# A nanobody against rice leucoanthocyanidin dioxygenase 2

How do you hold on to a protein surface where charged, polar and greasy groups lie side by side? A binder has to cover the nonpolar patches while finding partners for the polar groups that it strips of water. That is our problem on the Fe2OG dioxygenase domain of leucoanthocyanidin dioxygenase 2 from Oryza sativa subsp. japonica, at a site made of strands, loops and a stretch of helix.

Here is the target: LLLQLKINYYPRCPRPDLAVGVEAHTDVSALSFILHNGVPGLQAHHAGTWVTARSEQGTIVVHVGDALEILTNGRYTSVLHRSLVSRDAVRVSWVVFCEP

And here is the starting nanobody: QVQLVESGGALVQPGGSLRLSCAASGFISNIIYMRWYRQAPGKEREWVAGIPFRGGGTSYEDSVEGRFTISRDDARNTVYLQMNSLKPEDTAVYYCAALVRIDPFMGASYWGQGTQVTVSS

Structure prediction before any mutation:
């Protein structure tokens, strides 16, 4: 079992319509635990639409990663997600990647 | 970028067999896993089978295990799906997908355009 921490910092962006914080991707981990500073911007792709994760303080977002999709023969599907930027607020996230 | 081209889709009778191909080209050195998905009209896309791009360890969705075989030809950078004992419920557009590692933490999937498989009398 391997745990890794990544800290993501998204500065204010004057043209958020022209930029993205992180392009759409999956995590190669088994699970990803995502903590945040209460600023919205994390979106997951579900059934053809992008859904914005709730950004209430004290919540953790959990994503299935590529390793778990493979280990479960597709019973759990890796989450396609992206991060947006904001004009008015800095967004910070702390991601704990759980590797098998 | 990775380009994927599926081929081999056809109309077949129940009980028949069909072999799908997925040729990968472009920047393929970062591909780590190849998958087949399918989508029937009005249904969500479902995972069918997967194979590491290098090494072994094939895996299958339960309803196709024993009937479908995923394999690869490393010299041609091509992944195959051999489909035997086909049933009408296997009717779908079949998509090939390549999982690419873009950095130590992140993956991206590249998709082909799909190939139609129809199983009917």
């Amino acid at each position: 079992l391997l745990l890794q921490l990544k800290i993501n910092y998204y500065p204010r962006c004057p043209r958020p319509d022209l930029a993205v914080g992180v392009e759409a991707h999956t995590d190669v981990s088994a699970l990803s635990f995502i903590l945040h500073n209460g600023v919205p911007g994390l979106q997951a792709h579900h059934a053809g639409t992008w859904v914005t994760a709730r950004s209430e303080q004290g919540t953790i977002v959990v994503h299935v990663g590529d390793a778990l999709e493979i280990l479960t023969n597709g019973r759990y599907t890796s989450v396609l997600h992206r991060s947006l930027v904001s004009r008015d607020a800095v967004r910070v996230s702390w991601v704990v990647f759980c590797e098998p | 970028q990775v380009q994927l081209v599926e081929s081999g889709g056809a109309l077949v009778q129940p009980g028949g067999s069909l072999r799908l191909s997925c040729a990968a080209s472009g920047f393929i050195s970062n591909i780590i896993y190849m998958r087949w998905y399918r989508q029937a009209p009005g249904k969500e896309r479902e995972w069918v089978a997967g194979i590491p791009f290098r090494g072994g360890g094939t895996s299958y969705e339960d309803s196709v295990e024993g009937r479908f075989t995923i394999s690869r030809d490393d010299a041609r950078n091509t992944v195959y799906l051999q489909m035997n004992s086909l049933k009408p419920e296997d009717t779908a557009v079949y998509y090939c997908a390549a999982l690419v590692r873009i950095d130590p933490f992140m993956g991206a999937s590249y998709w082909g355009q799909g190939t139609q498989v129809t199983v009917s009398s």

Every structure you meet is predicted, and every effect comes from comparing computed interfaces, so nothing here is measured. Residues are numbered sequentially along each chain, not by an antibody scheme.

Think of the site in two parts. On the helical side, the nanobody's Tyr33 rests against target Ile70, its Arg35 and Tyr37 make a salt bridge and a hydrogen bond to target Glu69, and its Trp47 covers target Asn73 and Gly74. On the strand side lies the nanobody's CDR3 loop. Its Phe105 sits against target Gln4, Lys6 and Phe97, its Met106 meets target Val22 and His25, and its backbone hydrogen-bonds to target Thr26 and Val28.

Each mutant is built on the running best and compared with it, beginning with this design.

## CDR3 along the target's strands

We begin in CDR3 with p.Met106Arg, and predicted affinity is lower. Methionine lies against target Val22 and His25, whereas arginine keeps only His25. A charged tip is probably a poor exchange for that nonpolar contact with valine.

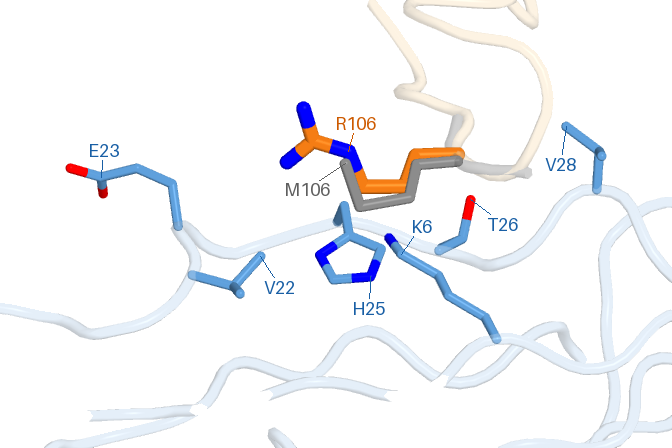
The p.Met106Arg site, with the old side chain gray, the new one orange, and target residues including Lys6, Val22 and His25 blue. Here and below, any dashes link polar atoms that lie close in one sampled model; the description keeps to bonds found in a majority of the models.

Now take p.Asp103Glu/p.Met106Arg, both in CDR3: predicted affinity is about unchanged. The binder's Asp103 has no steady partner, but the longer glutamate forms a salt bridge with target Lys6. Arg106 lies near that same positive lysine, though it now touches target Val22 and hydrogen-bonds to His25. Compared with arginine alone, the glutamate seems to offset a cost.

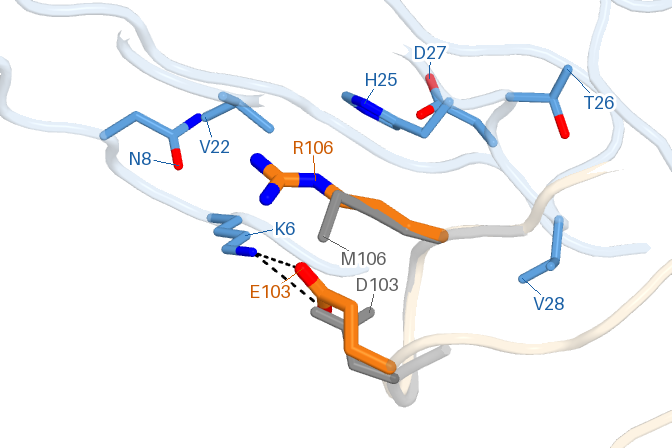
The p.Asp103Glu/p.Met106Arg pair beside target Lys6, Val22 and His25.

The calculation is indifferent to p.Gly107Gln/p.Ala108Ser, further along CDR3. Glutamine keeps glycine's backbone bonds to target Thr26, and adds contact with Val28 and a hydrogen bond to Asp66. Binder residue 108 only grazes Thr26 either way. Meanwhile the binder's Phe105 loses target Lys6, so gains and losses may cancel.

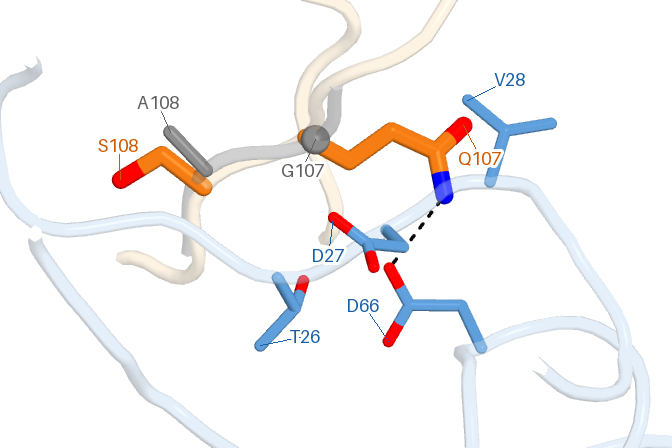
The p.Gly107Gln/p.Ala108Ser pair with target Thr26, Val28 and Asp66.

With p.Phe105His/p.Met106Arg, predicted affinity stays about level. Histidine, a smaller and more polar ring, keeps target Gln4, Phe97 and the backbone bond to Val28, but lets go of Lys6. Arg106 retains methionine's partners while bringing its positive charge near that lysine. The starting design remains the running best.

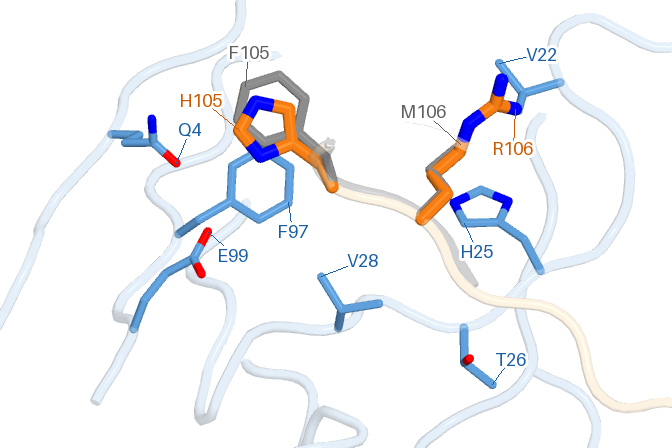
The p.Phe105His/p.Met106Arg pair among target Gln4, Val22, His25 and Phe97.

## CDR2 and CDR3 across the site

Next, p.Ser59Thr/p.Leu99Tyr changes CDR2 and CDR3 together, and it is strongly disfavored by the calculation. Beforehand, the binder's Ser59 brushes target Asn73 and its Leu99 leans on target Asp66. The mutant cannot be placed reliably on the target, so we have no new contacts to read. A bulky tyrosine might crowd the space that leucine fills, but we cannot assign the loss to either mutation.

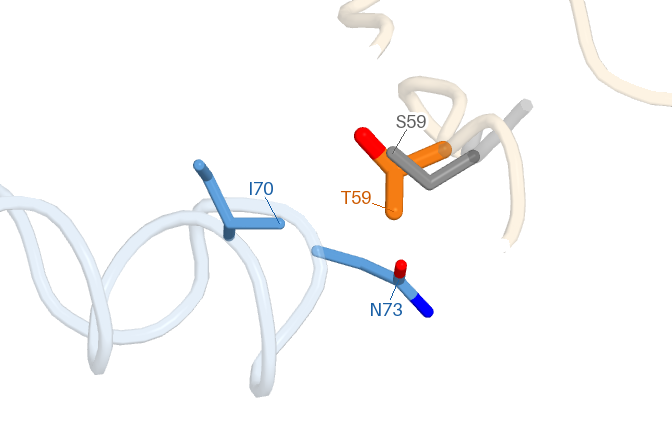
The p.Ser59Thr site with target Ile70 and Asn73.

For p.Phe53Arg/p.Gly107Ser, predicted affinity hardly moves. Position 53, in CDR2, makes no lasting contact with either side chain. Serine at 107 keeps the backbone-to-backbone bond with target Thr26, and trades glycine's other bond to that residue for one to target Asp66. It looks like an even exchange.

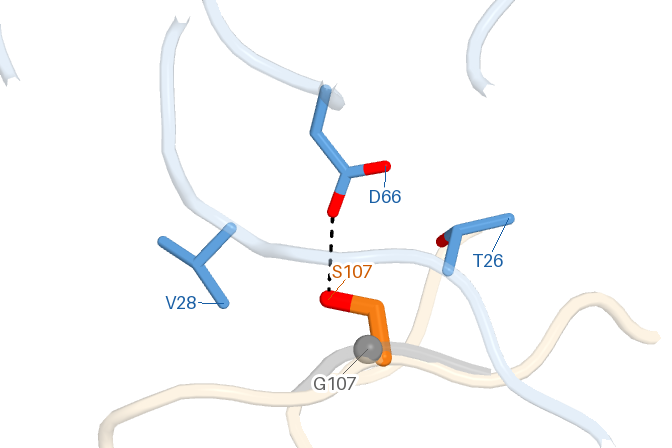
The p.Gly107Ser site with target Thr26, Val28 and Asp66.

The mutant p.Gly57Arg/p.Phe105His is disfavored by the calculation. In CDR2, neither glycine nor arginine at 57 engages the target. His105 gains a hydrogen bond to target Gln4 but gives up Lys6, and the binder's Met106 slips off target Val22. That slip may matter, or CDR2 may miss glycine's backbone freedom; this pair does not separate the possibilities.

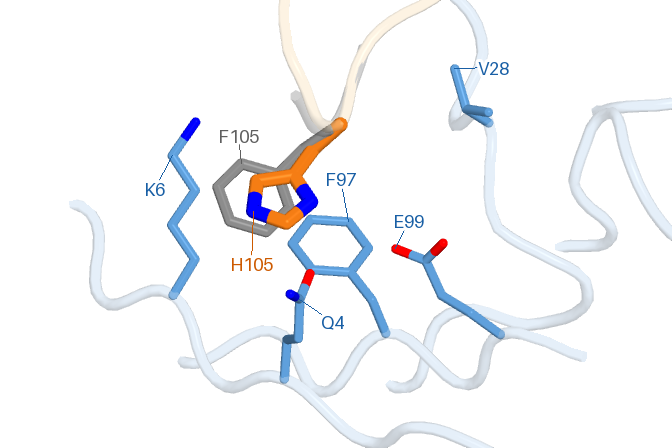
The p.Phe105His site with target Gln4, Lys6 and Phe97.

With p.Gly107Ala/p.Ser109Thr, both in CDR3, predicted affinity is higher. The contacts do not explain it: alanine makes the same backbone bonds to target Thr26 as glycine, and binder residue 109 has no regular partner before or after. Alanine and the branched threonine both restrict the backbone more than the residues they replace, so perhaps the loop is steadier. We carry both forward in the new running best.

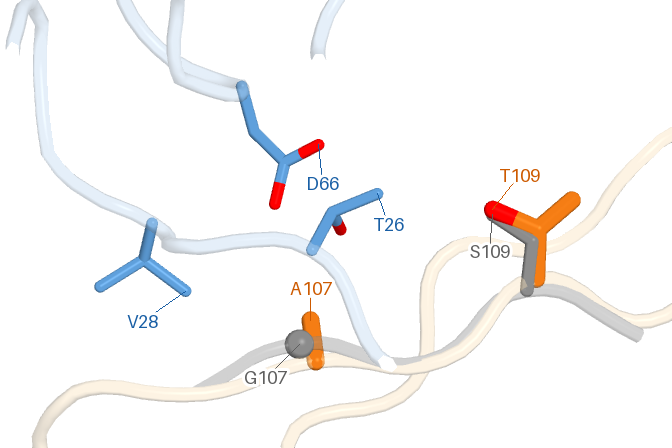
The p.Gly107Ala/p.Ser109Thr pair with target Thr26, Val28 and Asp66.

## Around the target's helix

Now p.Tyr33Val/p.Phe105Leu replaces aromatic rings in CDR1 and CDR3, and predicted affinity is far lower. Valine scarcely reaches target Ile70, where tyrosine sat snugly. Leucine keeps target Lys6 and Phe97 but loses Gln4. The binder's framework lets go as well, Tyr37 of target Glu69 and Trp47 of target Asn73 and Gly74, although its Ser59 picks up Asn73. This suggests a shift across the helical side, to which either mutation could contribute.

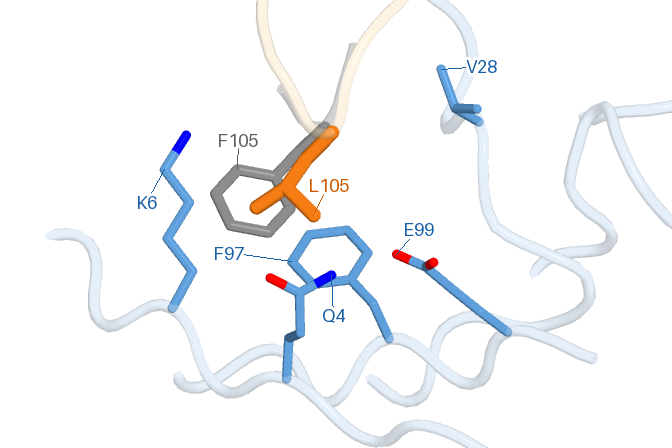
The p.Phe105Leu site with target Gln4, Lys6 and Phe97.

The single mutation p.Leu99Lys, at the start of CDR3, is disfavored by the calculation. Lysine keeps leucine's contact with target Asp66, adds a salt bridge to it and hydrogen-bonds to target Thr26. The binder's Tyr33 and Arg35 gain contacts with target Glu69, and its Ser59 with Asn73. But the framework again loses the Tyr37 hydrogen bond and Trp47's hold on target Asn73 and Gly74. An attractive local salt bridge apparently fails to pay for that rearrangement.

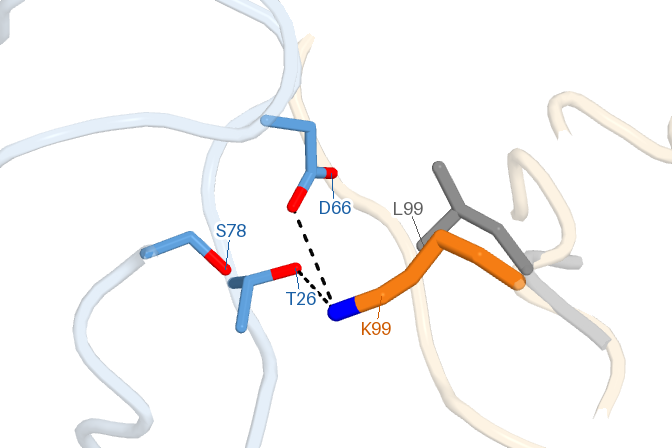
The p.Leu99Lys site with target Thr26, Asp66 and Ser78.

For p.Ser59Ile/p.Met106Arg, predicted affinity is lower. Isoleucine settles against target Asn73, where serine only skimmed Ile70 and Asn73. Arg106 keeps target Val22 and His25 but sits close to Lys6. Charge repulsion is a plausible cost, though we cannot clear the isoleucine.

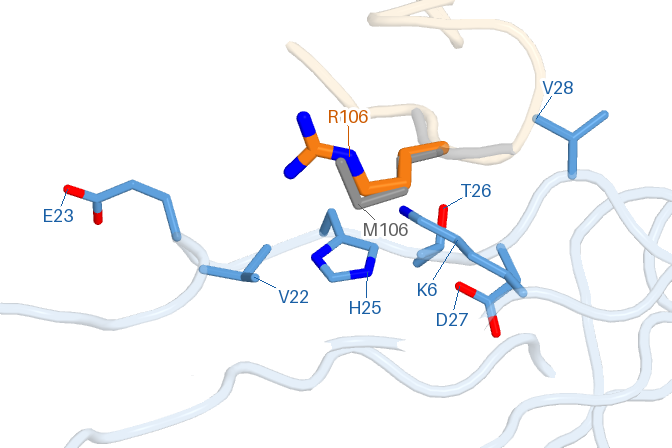
The p.Met106Arg site with target Lys6, Val22, Glu23 and His25.

Staying in CDR2, p.Ser59His is slightly favored by the calculation. Histidine makes real contact with both target Ile70 and Asn73, which serine hardly reaches. A flat ring with polar nitrogens plausibly suits a spot between a hydrocarbon side chain and an amide. This mutation comes alone, so the small gain belongs to it, and His59 joins the running best.

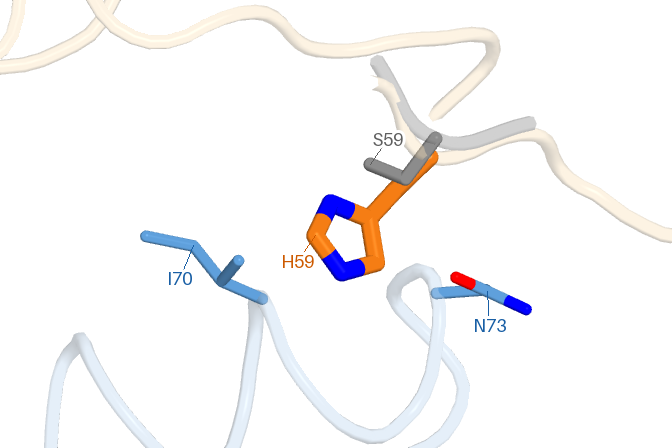
The p.Ser59His site with target Ile70 and Asn73.

## The middle of CDR3

On this background, p.Met106Arg leaves predicted affinity essentially unchanged. Arginine holds both target Val22 and His25, while approaching Lys6, and the binder's Phe105 loses touch with that lysine. Recall that in the starting design the same mutation loses Val22 and is disfavored. Keeping the valine may be the difference, and the nearby like charge is evidently not always costly. Methionine stays.

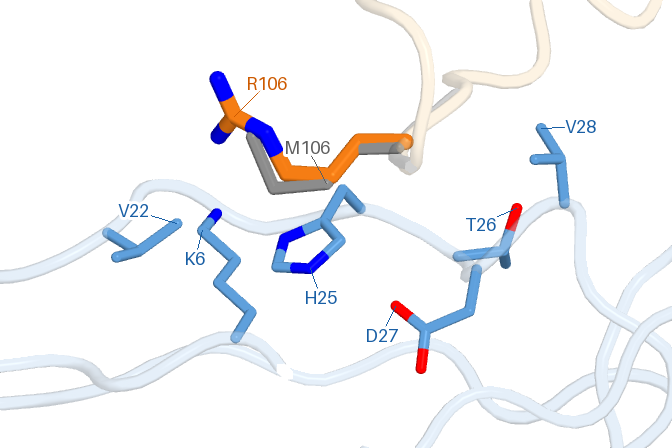
The p.Met106Arg site with target Lys6, Val22, His25 and Val28.

The pair p.Phe105His/p.Met106Arg is neither favored nor disfavored by the calculation. Histidine keeps target Gln4 and Phe97 without Lys6, and arginine keeps target Val22 and His25 while lying near the lysine. Across the interface, the binder's His59 loses target Asn73. The backbone bond to target Val28 survives, which may help the loop absorb these changes.

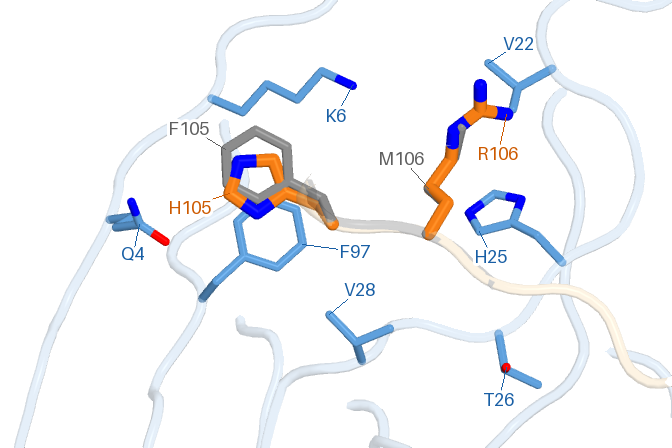
The p.Phe105His/p.Met106Arg pair with target Gln4, Lys6, His25 and Phe97.

With p.Phe105His/p.Ala108Arg, predicted affinity is slightly higher. His105 again keeps phenylalanine's partners apart from target Lys6. Where the binder's Ala108 had no stable contact, arginine reaches a salt bridge with Glu23 in a target loop, although the binder's Ala107 loses a hydrogen bond to target Thr26. The salt bridge is the likelier source of the gain, since earlier His105 mutants show none, but Arg108 is not tested alone. Both mutations enter the running best.

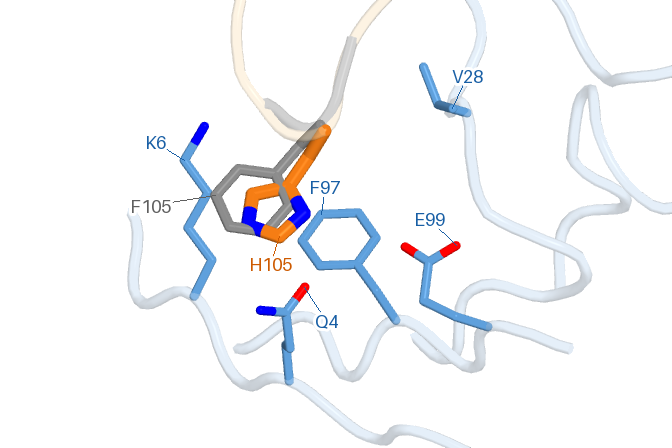
The p.Phe105His site with target Gln4, Val28 and Phe97.

Then comes p.His105Lys, and the calculation finds little difference. Lysine keeps target Phe97 and the backbone bond to Val28, hydrogen-bonds to Gln4 and forms a salt bridge with target Glu99. The binder's Ala107 also regains its lost bond to Thr26. The cost of desolvating and ordering a flexible, charged side chain may use up these gains. We keep histidine.

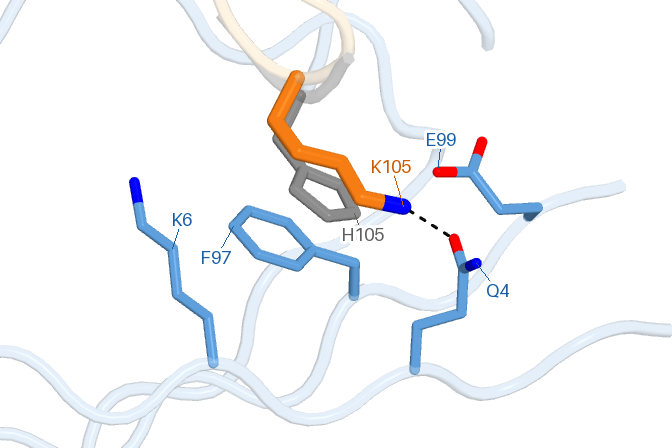
The p.His105Lys site with target Gln4, Lys6, Phe97 and Glu99.

## The helix contact and the strand edge

The mutant p.His59Ser/p.Ala107Gly restores starting residues in CDR2 and CDR3, and predicted affinity is lower. Serine largely gives up histidine's contact with target Ile70 and Asn73, and the binder's Trp47 comes away from target Glu69. Yet glycine adds a backbone bond to target Thr26, the binder's Arg35 pairs with target Asp66, and its Arg108 bonds to the backbone of target Ala24. Close packing and a less flexible loop may be worth more here than extra polar contacts.

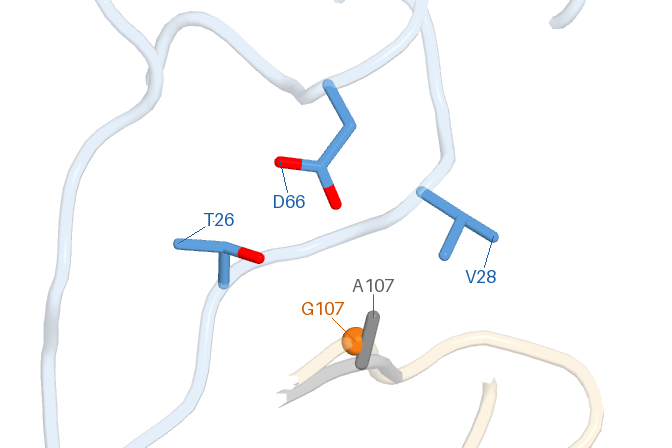
The p.Ala107Gly site with target Thr26, Val28 and Asp66.

Within CDR3, p.Met106Arg/p.Ala107Gly is disfavored by the calculation. Arginine keeps target Val22 and His25, with its charge near Lys6. Glycine again adds the bond to target Thr26, and again the binder's Trp47 leaves target Glu69. Since Arg106 can be neutral with these same contacts, suspicion falls on glycine, though the background here is different.

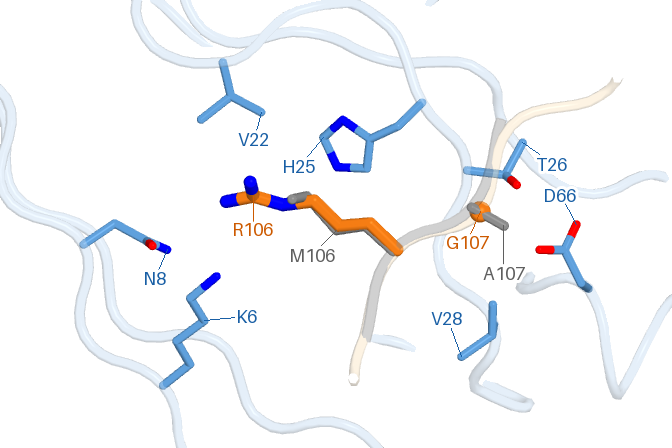
The p.Met106Arg/p.Ala107Gly pair with target Lys6, Val22, His25 and Thr26.

With p.His59Ser/p.Met106Arg, predicted affinity is lower. Serine makes only glancing contact with target Ile70 and Asn73, and arginine keeps methionine's partners while sitting near target Lys6. The binder's Trp47 gains target Ile70 and its Ala107 regains a bond to Thr26, apparently without making up the difference. That fits a useful role for His59, although arginine may share the cost.

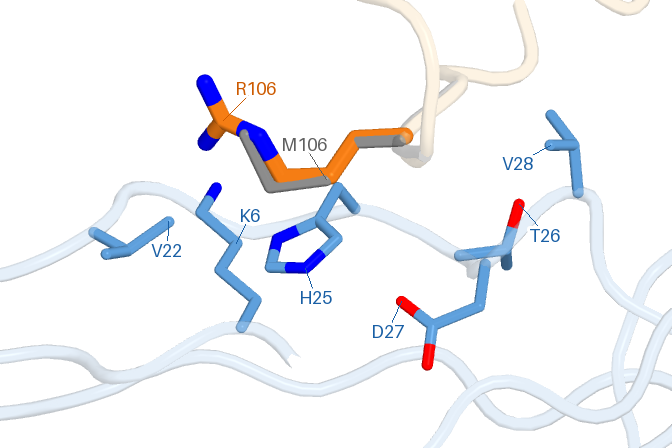
The p.Met106Arg site with target Lys6, Val22, His25 and Thr26.

## The whole interface

The best design overall is p.Ser59His/p.Phe105His/p.Gly107Ala/p.Ala108Arg/p.Ser109Thr. Its predicted affinity is far higher than that of the starting nanobody, and its interface is modelled with confidence.

Here is its sequence: QVQLVESGGALVQPGGSLRLSCAASGFISNIIYMRWYRQAPGKEREWVAGIPFRGGGTHYEDSVEGRFTISRDDARNTVYLQMNSLKPEDTAVYYCAALVRIDPHMARTYWGQGTQVTVSS

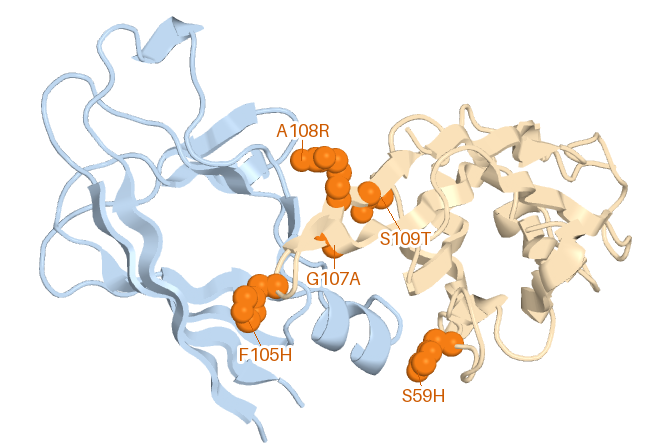
The whole final complex, with the target pale blue, the binder pale orange and the side chains that differ from the start as orange spheres.

So what does this target want? On the helical side, the predictions favor keeping the binder's Tyr33 against target Ile70, its Arg35 and Tyr37 as polar partners for Glu69, and its broad Trp47 ring over Asn73 and Gly74. Histidine at binder position 59 adds a little by spanning Ile70 and Asn73. At binder position 99, leucine is preferred to lysine, even beside the acidic target Asp66.

On the strand side, the predictions favor a CDR3 whose backbone pairs with target Thr26 and Val28, carrying alanine at 107 together with threonine at 109. Binder position 105 accepts phenylalanine, histidine or lysine, each of which reaches both target Gln4 and Phe97. Methionine at 106 covers target Val22 and His25, and arginine there never yields an improvement. In the best design, charges meet their opposites: binder Asp103 with target Lys6, and binder Arg108 with target Glu23.

The predictions argue most strongly against pairing threonine at 59 with tyrosine at 99, and against replacing the rings at 33 and 105 together with smaller aliphatic groups. More generally, they warn against accepting a new hydrogen bond or salt bridge at the price of the framework's hold on the helical side.